Target, the transcriptional regulator SlyA from Actinomycetes: MNDTTWLSSTQQRTWRRWLRLNALLPAALHRGLQSDAGLSLPDFDVLVVLTDSPDARVRVAELARGLHWERSRVSHHIARMERRGLVAREDCAEDGRGAWVMLTAQGRTAIEQAAPAHVQTVRRLVFEALTPDEVDVLDTVIEKVLARLEEAGPPA

Starting binder, a nanobody (VHH) numbered sequentially along its chain: QVQLVETGGGLVQAGGSLRLSCAASGSTFSTFIMGWFRQAPGKEREFVATIGTDGVVTYYADSVKGRFTISRDNGKNMVYLQMHSLKPEDTAIYYCAAIRLTSGGGFYLKYYWGQGTQVTVSS

Backbone model:
């Protein structure tokens, strides 16, 4: 029988907790955004991309690429956000790249209200329970894992 | 791509007032959330106040609510912190910050800092 190395008992427990953390933390952040700002996580992601873009506008195609969404999903979601006044679309399809999506004043106010509350949620859920030494160790652990992932390259 | 220069710090008696100013250079001032942070000796830099790009959304640390007011003038590329009822525990270096919401595989904040201005409140 070939010697196949499994995870140790401690490694298996840590890995299971890591996977559970990756599932539960985004769900809690989403609930916080809904409660504090009335935004879904997809709303928040769109608004952040827009604030990070020149002139607070982006082509639909570029937005889809940045979010890793299909173009039809972007168009549908943007339509819902537009009805809520968070974004606006400018029809400009002659160059084949699709319409512009622009951040509105209401959308900018929404993201500016949501971001501080979102940061406070991260502080409360993750960092408030940790000592400074634990934060330092965690940072080192994450850095080591990220370095290994960067050596391996992006997934196929 | 923004430089920030704070002025208005100094020595003041407890109960007194000061107004800090921050002059920003760069063509994109109106796209930044602006803020004031402070750092007392031996302590970490802490949040004091922020103001949104158009001046509508403001936040204050609990320790300064009712005593400090943040404001901005996008026409002059200025942000201000009006401080009243100053206490010895307000003694710190005060830093102006420009804050950009950034998408780079996830949400995070990018900060641009000024050099700081010393505020000393004597009892």
């Amino acid at each position: 029988m070939n010697d196949t190395t499994w995870l140790s008992s401690t490694q298996q427990r840590t890995w299971r907790r890591w996977l559970r953390l990756n599932a539960l933390l985004p769900a809690a952040l989403h609930r916080g955004l809904q409660s504090d700002a009335g935004l879904s996580l997809p709303d928040f992601d769109v608004l952040v991309v827009l604030t990070d873009s020149p002139d607070a506008r982006v082509r639909v195609a570029e937005l889809a690429r940045g979010l890793h969404w299909e173009r039809s999903r972007v168009s549908h979601h943007i339509a819902r956000m537009e009805r809520r006044g968070l974004v606006a679309r400018e029809d400009c399809a002659e160059d084949g790249r699709g319409a512009w999506v622009m951040l509105t004043a209401q959308g900018r106010t929404a993201i500016e209200q949501a971001a501080p509350a979102h940061v406070q949620t991260v502080r409360r859920l993750v960092f408030e329970a940790l000592t400074p030494d634990e934060v330092d160790v965690l940072d080192t652990v994450i850095e080591k894992v990220l370095a290994r992932l960067e050596e391996a390259g992006p997934p196929a | 791509q923004v430089q920030l220069v704070e002025t208005g710090g100094g020595l003041v008696q407890a109960g007194g007032s000061l107004r800090l100013s921050c002059a920003a250079s760069g063509s994109t001032f109106s796209t930044f959330i602006m803020g004031w942070f402070r750092q007392a000796p031996g302590k970490e830099r802490e949040f004091v106040a922020t103001i949104g790009t158009d001046g509508v959304v403001t936040y204050y640390a609990d320790s300064v609510k009712g005593r400090f007011t943040i404001s901005r003038d996008n026409g002059k590329n200025m942000v201000y912190l009006q401080m009243h009822s100053l206490k010895p525990e307000d003694t710190a270096i005060y830093y102006c910050a420009a804050i950009r919401l950034t998408s780079g595989g996830g949400f995070y904040l990018k900060y641009y800092w000024g050099q700081g201005t010393q505020v000393t409140v004597s009892s």

The site is helical. The binder's CDR3 covers a largely hydrophobic patch formed by the target's F44, V48, V49, A115, H118 and V119, with the acidic D52 beside it. CDR1 and CDR2 meet the target around E112, Q113 and P116. All structures and binding changes here are computational predictions, not observations.

## Round 1: T102D+F107W

In CDR3, T102 touches the target's D52, and F107 lies against its F44, V48, A115, H118 and V119. The predicted change in binding for T102D+F107W is a large decrease. No reliable pose emerges. An aspartate may be repelled by the target's D52, though this round cannot separate the two mutations.

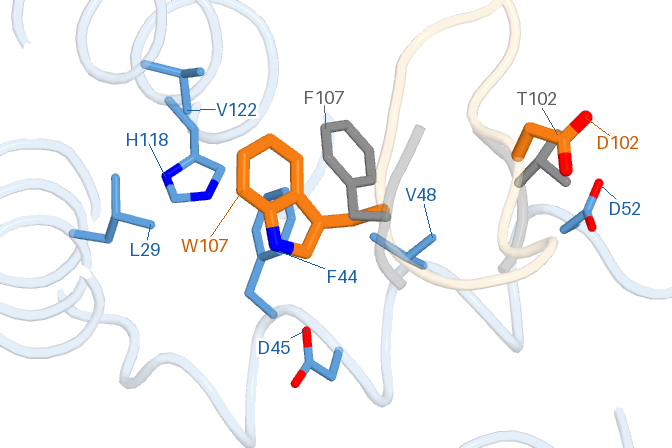
T102D+F107W near the target's F44, V48, D52 and H118, with old side chains gray, new ones orange and target residues blue. These views use one predicted model apiece and draw its polar contacts as dashes; only those that persist from model to model count as bonds in the text.

## Round 2: S103Y

S103, in CDR3, touches the target's V48 and V49 and hydrogen-bonds to D52 through both backbone and side chain. The S103Y mutation boosts predicted affinity and becomes the baseline. Tyrosine keeps the valine contacts and the backbone bond, and also reaches the target's D45 and L67. The extra buried surface probably outweighs losing the serine's side-chain bond and the contact between L101 and the target's I111.

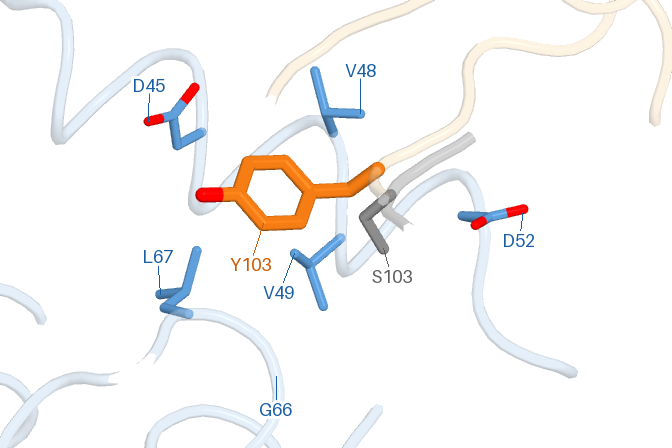
S103Y with the target's D45, V48, V49, D52 and L67.

## Round 3: Y103I

Y103 spans the target's D45, V48, V49 and L67, with its backbone bonded to D52. If Y103I is tested, it is expected to come out behind the baseline. Isoleucine retains only the target's D45 and V48, and the backbone bond disappears. A shorter, branched side chain seems unable to cover what the ring covers, so Y103 stays.

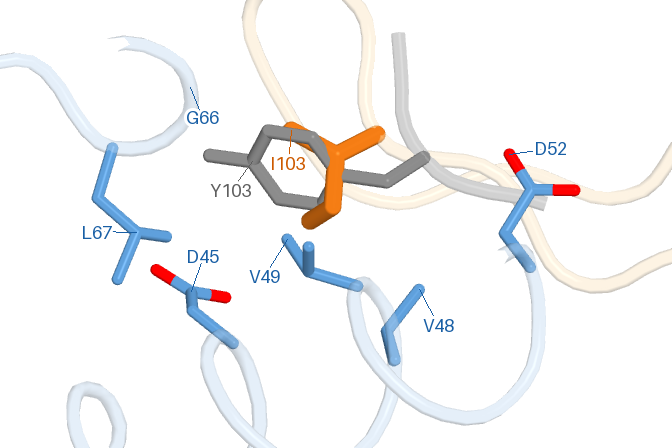
Y103I with the target's D45, V48, V49, D52 and L67.

## Round 4: Y59W+L109N

Y59, in CDR2, rests on the target's Q113 and P116 and hydrogen-bonds to the Q113 backbone. L109, in CDR3, touches the target's V119. Taken as a pair, these mutations appear to strongly disfavor predicted binding. The model cannot place the binder with confidence. Tryptophan lacks the bonding hydroxyl, and asparagine is a polar partner for a valine, so either could contribute.

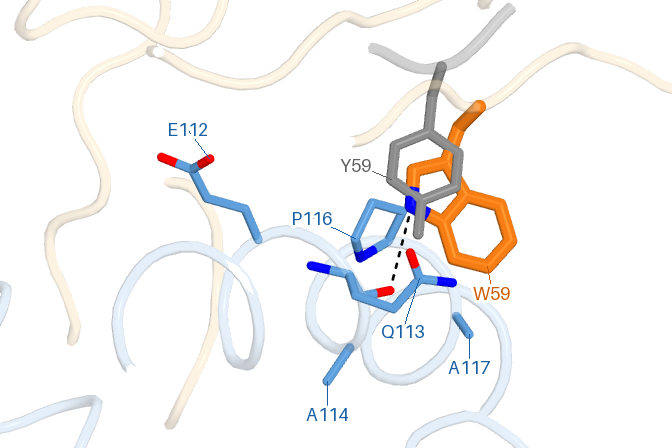
Y59W with the target's E112, Q113, P116 and A117.

## Round 5: T53N+Y103V

T53, in CDR2, sits against the target's E112 and hydrogen-bonds to it through backbone and side chain. Y103 covers the target's D45, V48, V49 and L67. Per the calculation, T53N+Y103V appears to severely compromise binding. The pose is too uncertain to interpret. Valine plausibly shares isoleucine's lack of reach, while asparagine may disturb the bonds to the target's E112.

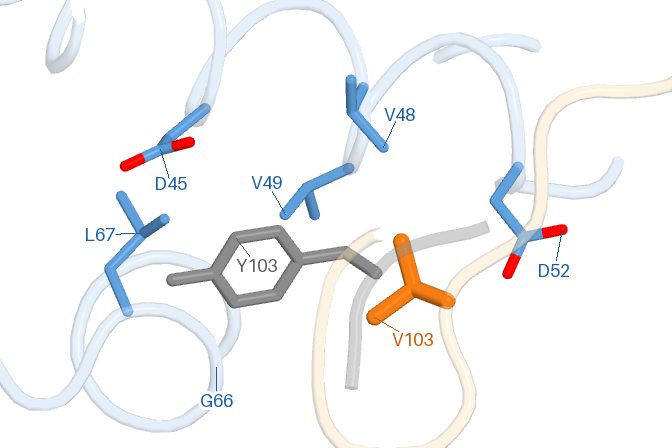
Y103V with the target's D45, V48, V49 and L67.

## Round 6: Y103F+F107E

Y103 lies by the target's D45, V48, V49 and L67, and F107 by its F44, V48, H118 and V119. This binder is predicted to bind far more weakly than the baseline. It has no dependable pose. Burying glutamate's charge in a hydrophobic patch is the likelier problem, but the loss of tyrosine's hydroxyl cannot be ruled out.

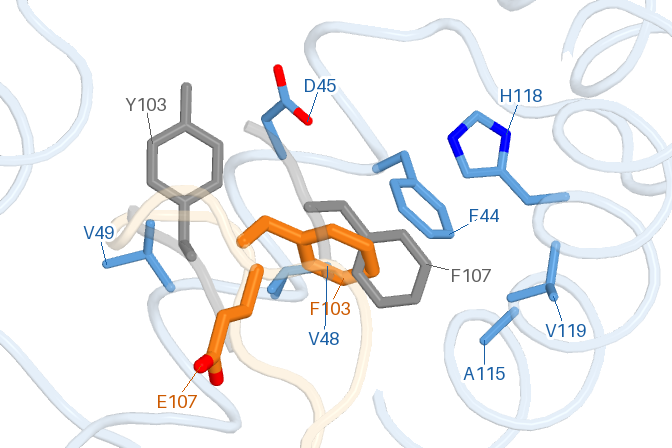
Y103F+F107E laid onto the earlier design's pose, with the target's F44, D45, V48, H118 and V119.

## Round 7: Y103S+L109I

Y103 reaches across to the target's D45 and L67, while L109 meets its V119. The computed change in binding for Y103S+L109I is a decrease. Serine recovers its side-chain bond to the target's D52 but gives up D45 and L67, and isoleucine still touches V119. Since this undoes round 2, the missing ring is the likely cause.

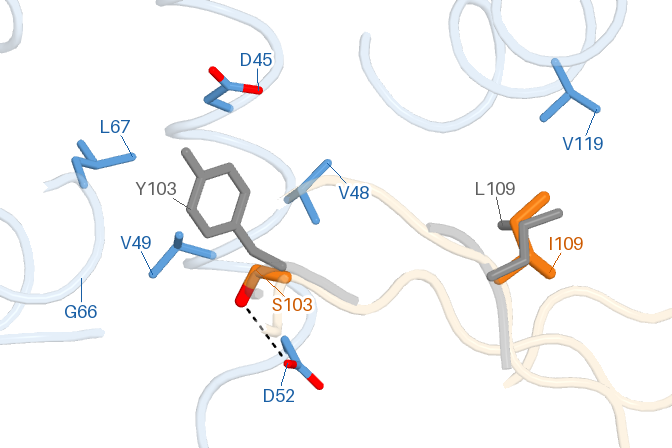
Y103S+L109I with the target's D45, D52, L67 and V119.

## Round 8: I33G+G52T

I33, in CDR1, leans on the target's E112, which the binder's G52, in CDR2, only grazes. The I33G+G52T mutations sharply compromise predicted affinity. No trustworthy pose results. Glycine removes a contacting side chain, and threonine adds one where room may be scarce, so either might unsettle the loops.

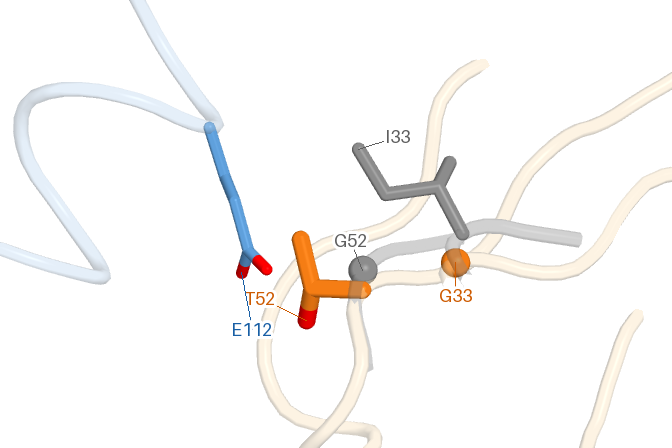
I33G+G52T with the target's E112.

## Round 9: T102K+L109F

T102 touches the target's D52, and L109 its V119. If T102K+L109F is tested, it is expected to come out ahead of the baseline, so both mutations carry forward. Lysine forms a salt bridge with the target's D52, and phenylalanine covers its A115 as well as V119. Y59 loses its bond to the target's Q113 but gains contact with Q120. Complementary charge and wider hydrophobic contact may both help, though neither is tested alone.

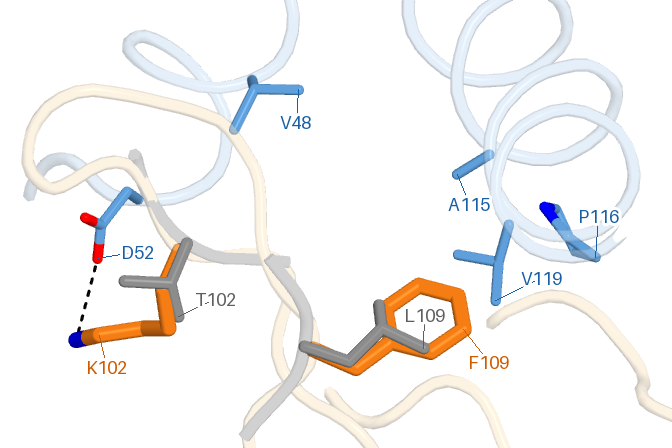
T102K+L109F with the target's D52, A115, P116 and V119.

## Round 10: T53Y+K102F

T53 hydrogen-bonds to the target's E112, and K102 pairs with its D52. Taken together, T53Y+K102F appears to disfavor binding in the model, and the baseline stands. Y53 reaches the target's T51 and R108 and keeps the backbone bond to E112, but loses the side-chain bond. F102 hardly meets the target, and the binder's R100 takes over the salt bridge. The rings seem to be poor replacements for the polar contacts.

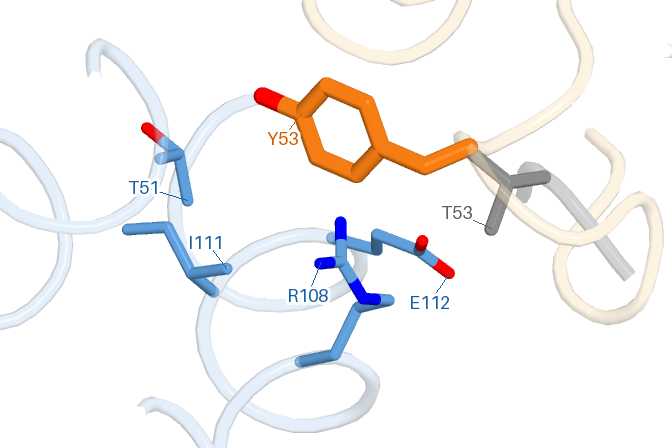
T53Y with the target's T51, R108, I111 and E112.

## Round 11: V57A+F107W

V57, in CDR2, touches the target's Q113, and F107 sits among its F44, V48, A115, H118 and V119. Per the calculation, V57A+F107W appears to boost binding, making it the new baseline. Tryptophan trades the target's A115 for V122, and alanine touches E112 as well as Q113. The larger ring may fill the patch better, or the smaller alanine may let CDR2 settle closer. Tryptophan's fit here also points to T102D as the likelier problem in round 1, although the background differs.

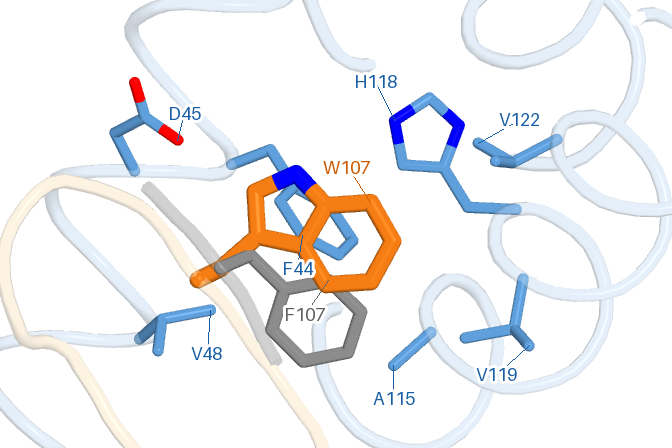
F107W with the target's F44, V48, H118, V119 and V122.

## Round 12: G52N+L101I

The binder's G52 skims the target's E112, and L101, in CDR3, contacts its T51 and A115. This binder is predicted to bind much more weakly than the baseline. Asparagine still only brushes the target's E112, from which A57 pulls away, and isoleucine contacts F44 and V48 instead of leucine's partners. Either loop may be sensitive to side-chain shape, but the contacts do not explain so large a drop.

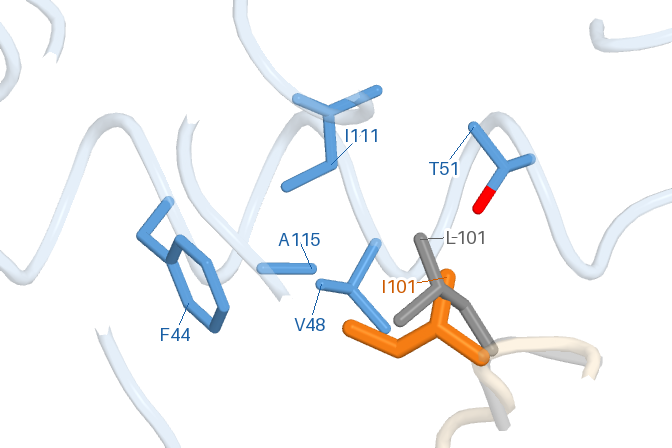
L101I with the target's F44, V48, T51 and A115.

## Round 13: T53N+Y59D

T53 bonds to the target's E112, and Y59 now lies along its P116, A117 and Q120. The modelled change in binding for T53N+Y59D is a steep decrease. N53 touches the target's E112 without either hydrogen bond, D59 keeps only Q120, and I33 and A57 both leave E112. CDR2 probably suffers from losing polar anchoring and ring contact together.

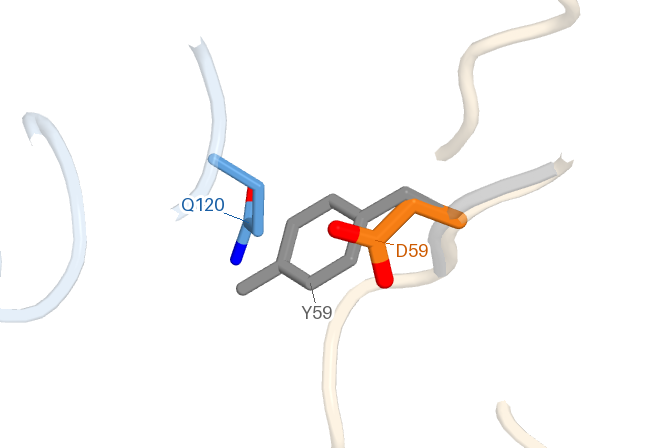
Y59D by the target's Q120, with the old binder laid onto the new pose.

## Round 14: Y59R+Y103F

Y59 covers the target's P116, A117 and Q120, and Y103 its D45, V48, V49 and L67. The Y59R+Y103F mutations greatly compromise predicted affinity. The binder's placement is again uncertain. Arginine may suit the proline and alanine surface less well than a ring does. Y103F never appears alone, so the value of that hydroxyl remains unresolved.

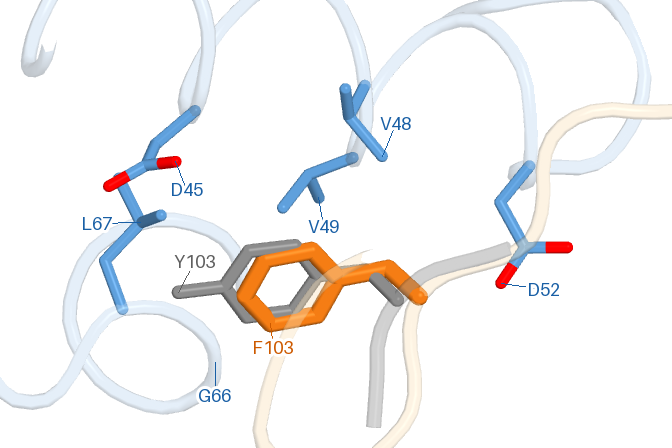
Y103F with the target's D45, V48, V49 and L67.

## Round 15: L101W

L101 rests against the target's T51 and A115. If L101W is tested, it is expected to come out far behind the baseline. Tryptophan keeps both contacts and adds the target's F44, V48 and I111. However, F109 loses the target's A115, and the framework residue F47 loses Q120. The ring may crowd a patch that W107 already occupies, and as in round 12, reaching F44 and V48 from here brings no evident benefit.

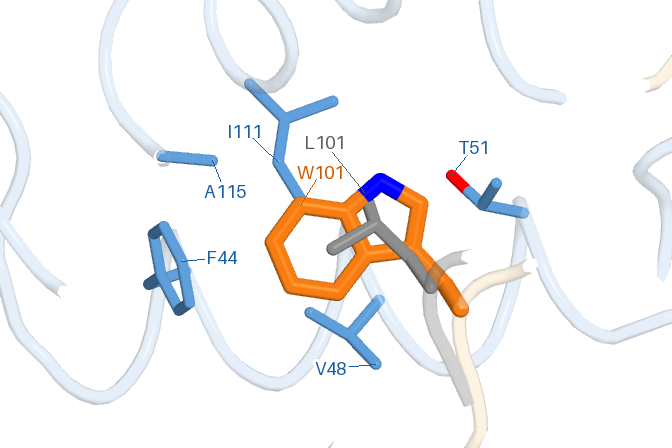
L101W with the target's F44, V48, T51, I111 and A115.

## Round 16: T53Y

T53 holds the target's E112 through backbone and side-chain hydrogen bonds. Taken on its own, T53Y appears to disfavor predicted binding. The pose shifts, leaving tyrosine against the target's E112 and P116 with neither bond, while I33 moves from E112 to P116. Threonine's small size and well-placed hydroxyl probably explain its advantage.

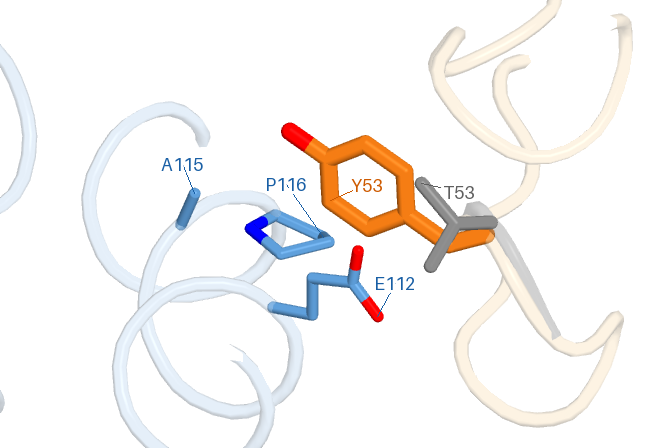
T53Y by the target's E112, A115 and P116, with the old binder laid onto the new pose.

## What the target wants

The best design is the round 11 baseline, V57A+T102K+S103Y+F107W+L109F. It has a confidently modelled interface and is predicted to bind far better than the start.

Final sequence: QVQLVETGGGLVQAGGSLRLSCAASGSTFSTFIMGWFRQAPGKEREFVATIGTDGVATYYADSVKGRFTISRDNGKNMVYLQMHSLKPEDTAIYYCAAIRLKYGGGWYFKYYWGQGTQVTVSS

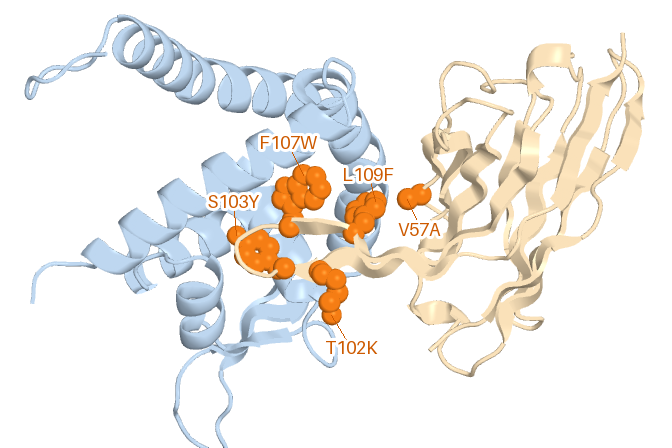
The final complex, with the target pale blue, the binder pale orange and side chains that differ from the start as orange spheres.

The predictions favor an aromatic CDR3 on the hydrophobic patch. Tyrosine at 103, spanning the target's D45, V48, V49 and L67, is the only gain shown in isolation. Tryptophan at 107 covers the target's F44, V48, H118, V119 and V122, and phenylalanine at 109 its A115, P116 and V119. Lysine at 102 complements the target's D52. These three, like the small alanine at 57, are supported only as parts of pairs.

Elsewhere the predictions favor keeping threonine at 53 to bond with the target's E112 and leucine at 101 against its T51 and A115. Paired mutations also argue for retaining I33, G52 and Y59 in the binder.

They disfavor bulky rings at 53 and 101, shorter side chains at 103 and, less certainly, acids at 102 or 107 and charges at 59. Extra contacts seem to help only when the neighboring residues can keep their hold on the target.